Side-chain swaps in a minibinder against an anti-anti-sigma factor

The target is an anti-anti-sigma regulatory factor from Oscillatoriales: MTSSQAIRQPIVFQPQAGLDEATLSTIEQAVAQCDRGTLFAIDMSQVEMIDSPGLFTLVSALRTAREHGSRLAIYHLKSPVRVIFEITQLDRLFEIFDTQEAAIAAIAPELSSSNTNSDLAAA

The starting design is an 83-residue minibinder: PSLEEKKREVERQKRKFDKMVEEFLERVKKGELNEGQKKEEIGELLKALDKFLDANVALGVITSPAFRAGMIRFFLVFIEMLQ

Predicted structure:
Amino acid sequence: MTSSQAIRQPIVFQPQAGLDEATLSTIEQAVAQCDRGTLFAIDMSQVEMIDSPGLFTLVSALRTAREHGSRLAIYHLKSPVRVIFEITQLDRLFEIFDTQEAAIAAIAPELSSSNTNSDLAAA
Amino acid sequence: PSLEEKKREVERQKRKFDKMVEEFLERVKKGELNEGQKKEEIGELLKALDKFLDANVALGVITSPAFRAGMIRFFLVFIEMLQ
Repeated sequence: MTSSQAIRQPIVFQPQAGLDEATLSTIEQAVAQCDRGTLFAIDMSQVEMIDSPGLFTLVSALRTAREHGSRLAIYHLKSPVRVIFEITQLDRLFEIFDTQEAAIAAIAPELSSSNTNSDLAAA
Repeated sequence: PSLEEKKREVERQKRKFDKMVEEFLERVKKGELNEGQKKEEIGELLKALDKFLDANVALGVITSPAFRAGMIRFFLVFIEMLQ
């Protein structure tokens, strides 16, 4: 049961419509319960709009992850939300990717090995 | 103005705003600004932000005045956090 999927995949949170206090609490609890260096990601594909409280939720989640030695990535930003990140300058703080695969490759290159130094790379 | 002209204007305003934020943060980091100068430069950042928001409204990306106000408020809190 040592599939690369279990090792390479981040722990993913997928908010439904927006980011709220329950979402933040869930992320904080998961970060506190996982080993340092765990990869966390927020899949924004269901988020059509984000407001100021949602933006503060994201910042709080990032700070929590960093304080625990973990990484937090964001992917699948829809265009309206991406503009909000540019307006608020949050794109200066967050690692933002187009896909989950891109986030994994960038955040944990040693863990994924990018298919170069393992028997998986030979396939 | 054409759709392409609106997109170029958004990109121009974004570049200007990003540069102004970067330069402000560098001057603060170096201790080059007193309180009055910080207030004055934040005022200039808000003017640049306002033009960037105007360009995004013209492109149709932002349509709610209340949402626009929320973004401005968040930016002010955020810029304070970065200092």

The site is largely helical and hydrophobic, with target Leu55 and Phe56 in one stretch and Val83, Ile84, Ile87, Leu90 and Leu93 in another. Polar Glu86, Gln89 and Arg92 lie alongside them. The binder meets this surface with three helices.

All structures and outcomes here are computed, so the rankings reflect predicted interface scores and not measured affinities. Each variant is compared with the parent sequence, meaning the best design so far.

What does F52N+N56Y do on binder helix 2? It ranks about level, and the parent sequence stays. Asn52 gives up phenylalanine's packing against target Glu86 and Ile87, while Tyr56 reaches Ile87. One ring may be compensating for the other, although several contacts elsewhere also shift.

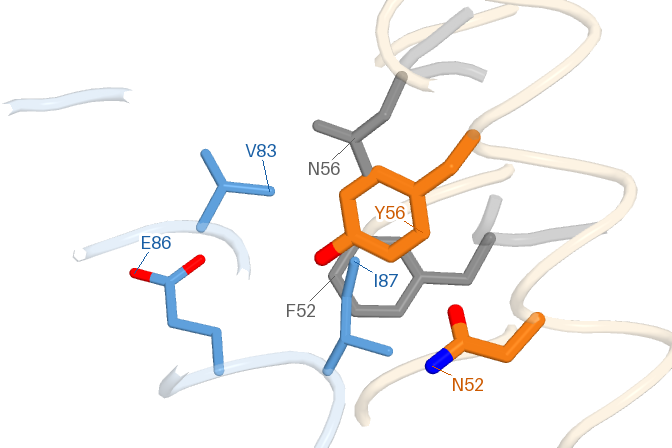
F52N+N56Y near target Val83, Glu86 and Ile87, with old side chains gray, new ones orange and target residues blue. These views use one predicted model apiece and draw its polar contacts as dashes; the discussion ignores those that don't recur across predictions.

How does N56I+I62W fare? It ranks far lower. Binder Asn56 and the loop residue Ile62 only graze target Val83 and Ile87, respectively, in the parent sequence. The variant cannot be placed reliably on the target, so crowding by the bulky tryptophan is only a guess.

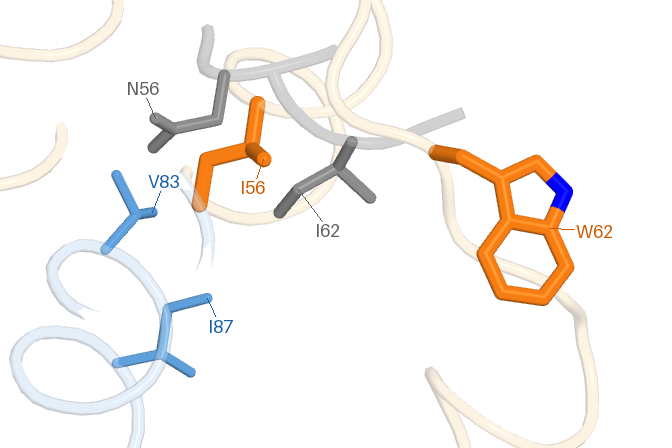
N56I+I62W beside target Val83 and Ile87.

What about F75Q+F78H, on helix 3? The predicted effect is strongly negative. Both phenylalanines lie against target Gln89, and binder Phe78 also meets Leu90 and Leu93. Making both more polar may weaken this patch, but there is no dependable model of the complex to confirm it.

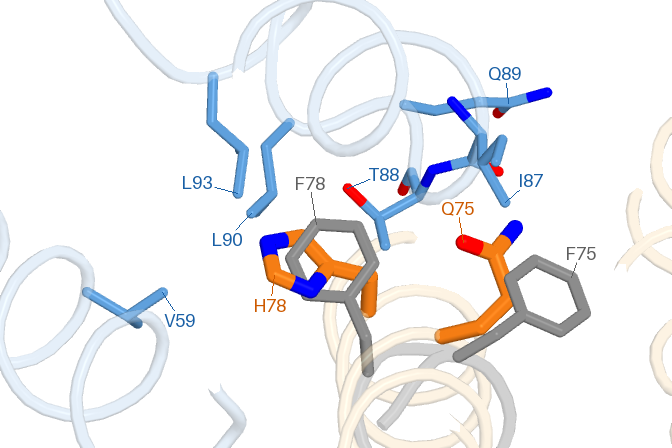
F75Q+F78H near target Gln89, Leu90 and Leu93.

Where does F52A+M81E land? Far below the parent sequence, with its placement uncertain. Alanine removes the ring that covers target Glu86 and Ile87, and glutamate puts a charge where helix 3 brushes hydrophobic target Phe56 and Val59. Either could be costly.

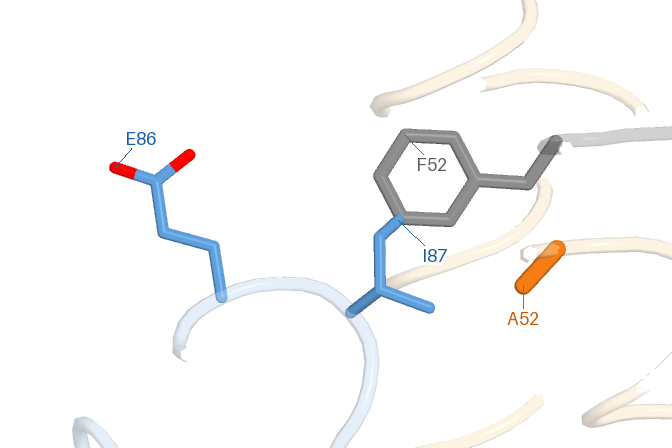
F52A beside target Glu86 and Ile87.

Does D18E+L82A change the ranking? It is markedly inferior by the score. On helix 1, Asp18 hydrogen-bonds to target Gln89 and has a backbone hydrogen bond with Arg92, while binder Leu82 has no stable partner. The variant yields no trustworthy pose, leaving the drop unexplained.

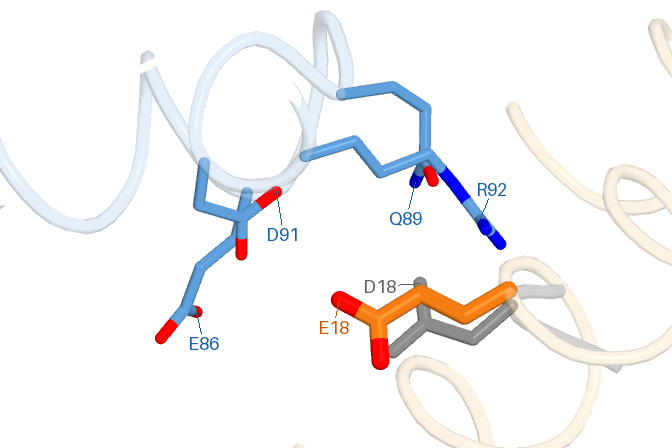
D18E laid onto the earlier design's pose, near target Glu86, Gln89, Asp91 and Arg92.

What happens with F52Y+M71L? It ranks far higher and becomes the parent sequence. Tyr52 keeps the contact with target Ile87 but leaves Glu86. On helix 3, Met71 touches target Asp51, Leu55 and Ile84, whereas Leu71 sits against Ile84 and Thr88. The branched, less flexible leucine may fit this spot more neatly, though the credit cannot be divided between the swaps.

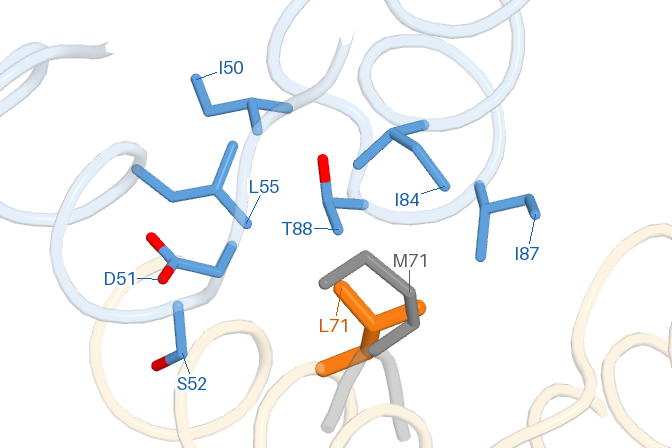
M71L among target Asp51, Leu55, Ile84 and Thr88.

How does L53F+F78G compare? It ranks much lower. On helix 2, Phe53 makes fuller contact with target Ile87 than leucine does. Gly78, however, loses the packing against target Gln89, Leu90 and Leu93, and binder Val77 leaves target Phe56. Glycine has no side chain and tends to destabilize helices, which may outweigh the added contacts.

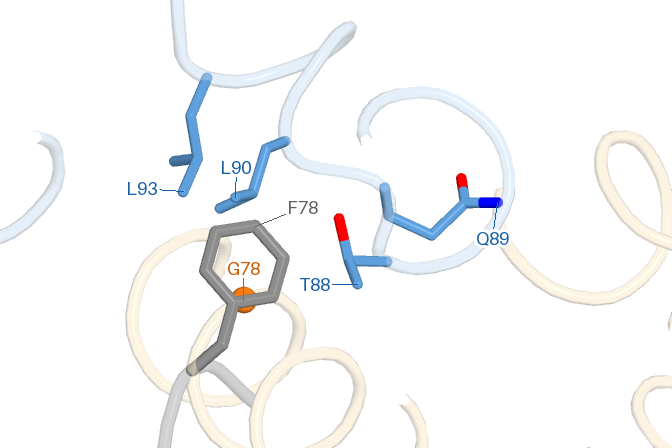
F78G near target Thr88, Gln89, Leu90 and Leu93.

And Y52I+N56F? The predicted effect is large and negative. The pair removes the tyrosine resting on target Ile87 and puts a ring where asparagine skims Val83 and Ile87. No reliable pose emerges to show why this rearrangement of helix 2 fares poorly.

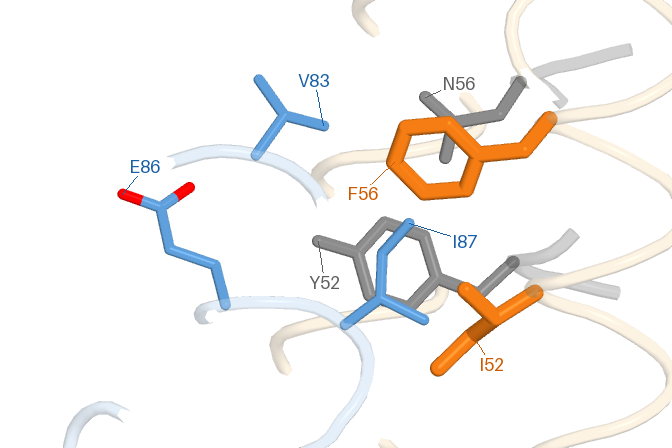
Y52I+N56F beside target Val83, Glu86 and Ile87.

What comes of D18S+L53Y? It is far inferior by the score. Ser18 retains the backbone hydrogen bond with target Arg92 but loses the bond to Gln89, and Tyr53, like leucine, hardly reaches target Ile87. Binder Lys14 gains a salt bridge with target Glu86. These modest changes do not readily explain so large a fall.

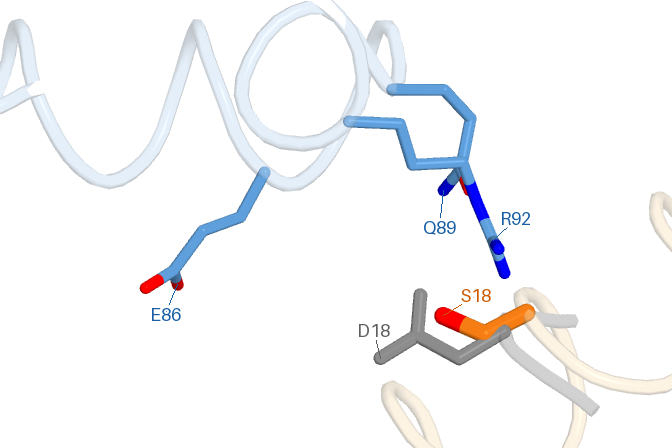
D18S near target Glu86, Gln89 and Arg92.

How does helix 1 take V21N+E22F? The variant ranks far lower. Val21 nestles against target Gln89 and Arg92, whereas Asn21 only brushes Gln89 and Phe22 finds no lasting partner. Binder Asp18 also loses its backbone bond with Arg92. A small nonpolar residue at 21 may better suit the carbon portions of those target side chains.

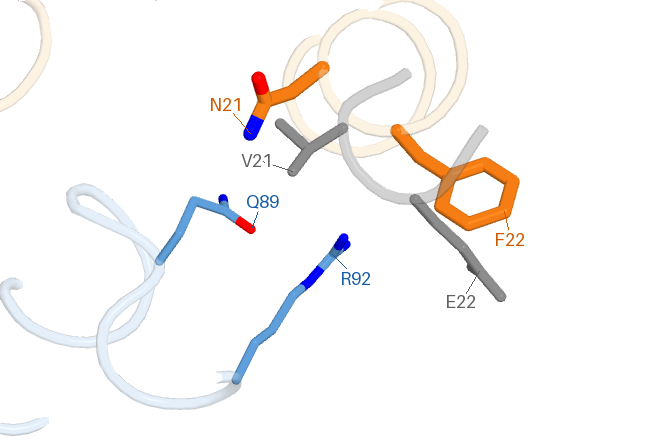
V21N+E22F beside target Gln89 and Arg92.

What is the effect of L49M+R73E? The predicted effect is positive, and both swaps carry forward. On helix 2, Met49 grazes target Ile87 just as leucine does, while on helix 3 Glu73 drops arginine's faint contacts with target Ser52 and Phe56. Binder Phe78 newly reaches target Val59, so the benefit may be indirect.

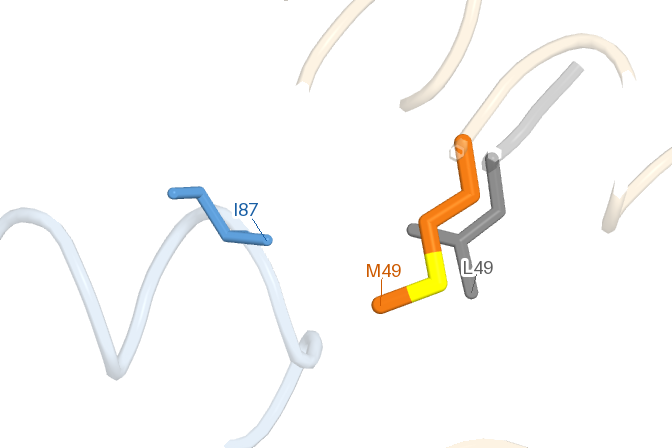
L49M beside target Ile87.

Where does F74V+F78T rank? Higher, making it the new parent sequence. On helix 3, Val74 still meets target Leu55, Phe56, Thr88 and Leu90, and Thr78 still meets Gln89, Leu90 and Leu93, though both lose Val59. Binder Met49, Glu73 and Phe75 gain packing as Leu53 and Val77 lose theirs. Smaller branched side chains may let the binder settle differently while covering much the same patch.

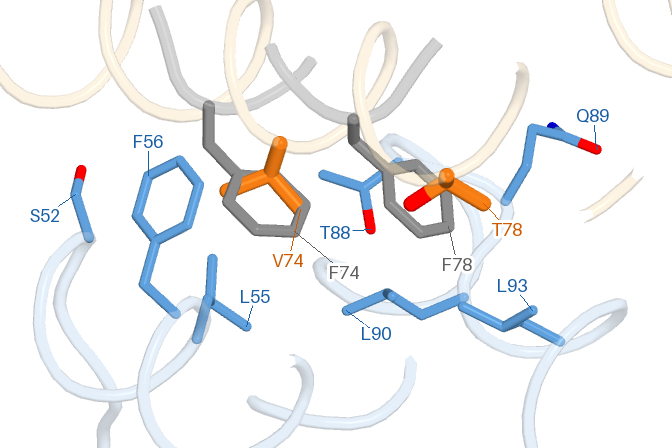
F74V+F78T among target Leu55, Phe56, Thr88, Gln89, Leu90 and Leu93.

Does K7E+R27K matter? The ranking is essentially unchanged, and the swaps are not kept. Neither helix 1 position holds a contact with the target before or after.

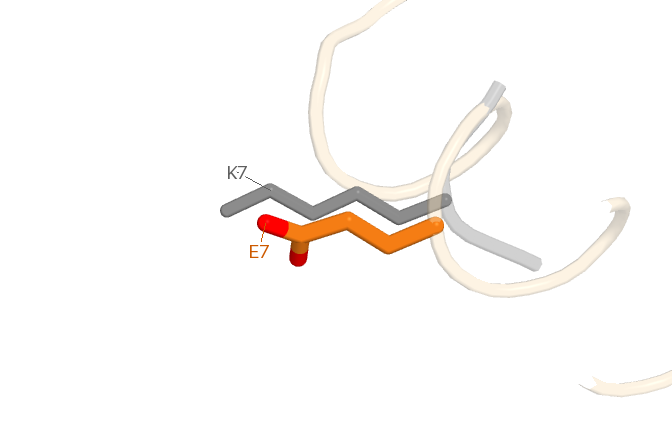
K7E, with no target residue close enough to draw.

How about D18E+E80R? It roughly ties with the parent sequence, which stays. Glu18 keeps the backbone bond with target Arg92, loses the Gln89 bond and approaches the like charge of Asp91. Arg80, on helix 3, forfeits a salt bridge with target Arg63. A new bridge from binder Lys14 to target Glu86 may offset these losses.

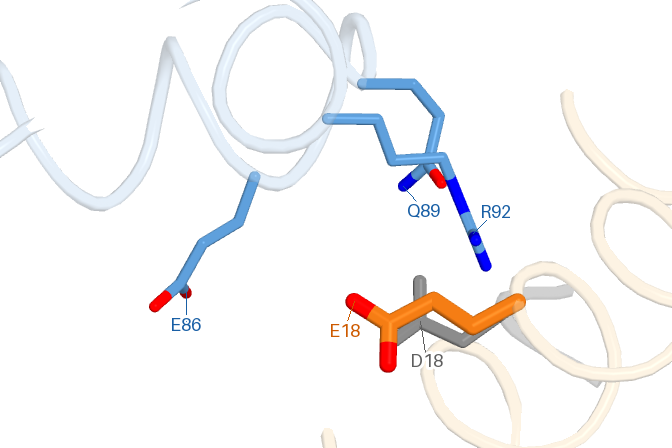
D18E near target Glu86, Gln89 and Arg92.

What does K14R+D18T bring? The predicted effect is about neutral, and neither swap is retained. Thr18 reproduces both of aspartate's hydrogen bonds, suggesting that a negative charge is dispensable here. Nearby on helix 1, Arg14 touches target Glu86 more lightly than lysine does.

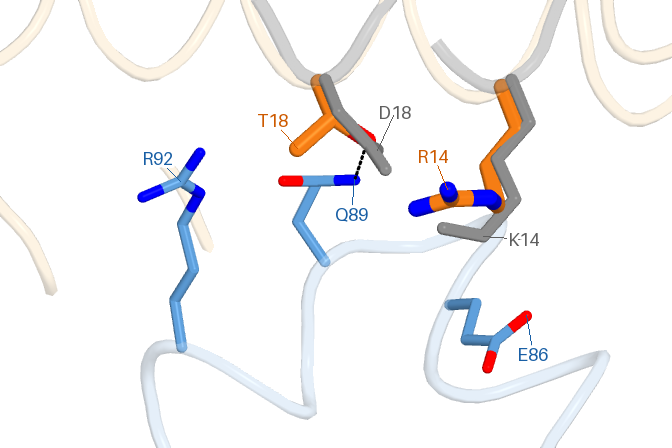
K14R+D18T near target Glu86, Gln89 and Arg92.

How does Y52M+F75Q do? It ranks lower. Met52 still contacts target Ile87, and Gln75 keeps target Thr88 while trading packing against Gln89 for a hydrogen bond. Binder Leu71 loses target Ile84. The new bond apparently does not make up for two missing rings and the lost packing.

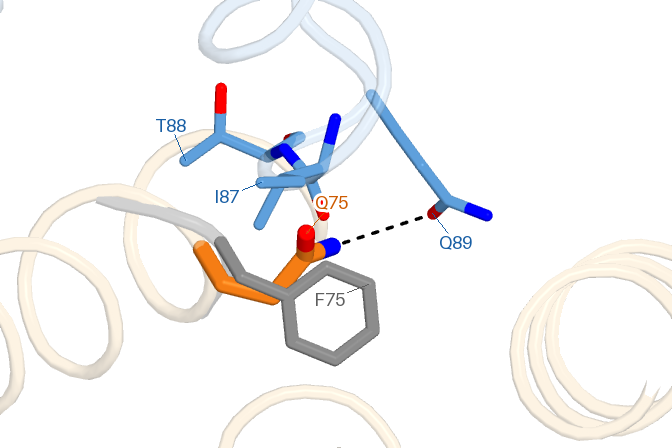
F75Q beside target Ile87, Thr88 and Gln89.

The best design overall carries L49M+F52Y+M71L+R73E+F74V+F78T and ranks far higher than the start, with a confidently predicted interface: PSLEEKKREVERQKRKFDKMVEEFLERVKKGELNEGQKKEEIGELLKAMDKYLDANVALGVITSPAFRAGLIEVFLVTIEMLQ

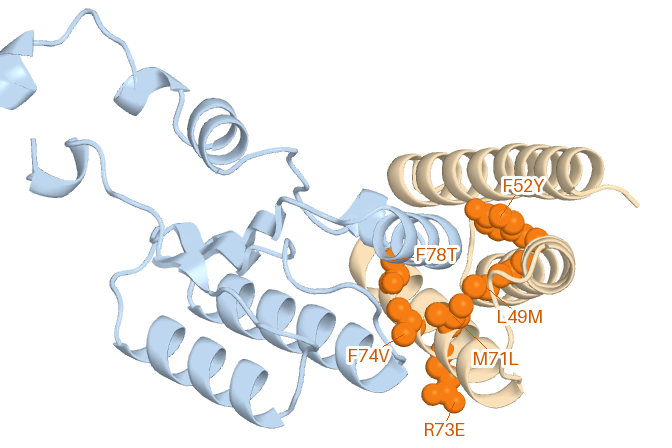
The final complex, with the target pale blue, the binder pale orange and side chains that differ from the start as orange spheres.

The predictions favor a mostly nonpolar face on binder helix 3: Phe67 and Leu71 at target Ile84, Phe75 against Thr88 and Gln89, and Met81 and Leu82 around Leu93. At binder positions 74 and 78, compact valine and threonine together outrank two phenylalanines. On helix 2, the favored arrangement has an aromatic Tyr52, flanked by Met49 and Asn56, covering target Ile87. On helix 1, it sets a small hydrophobe at 21 and a hydrogen-bonding residue such as aspartate or threonine at 18 against target Gln89 and Arg92.

Because every swap comes in a pair, the warnings are tentative. The predictions disfavor variants with glutamine at 75, glycine or histidine at 78, asparagine at 21, an aromatic ring at 53, or alanine, isoleucine or methionine in place of the ring at 52.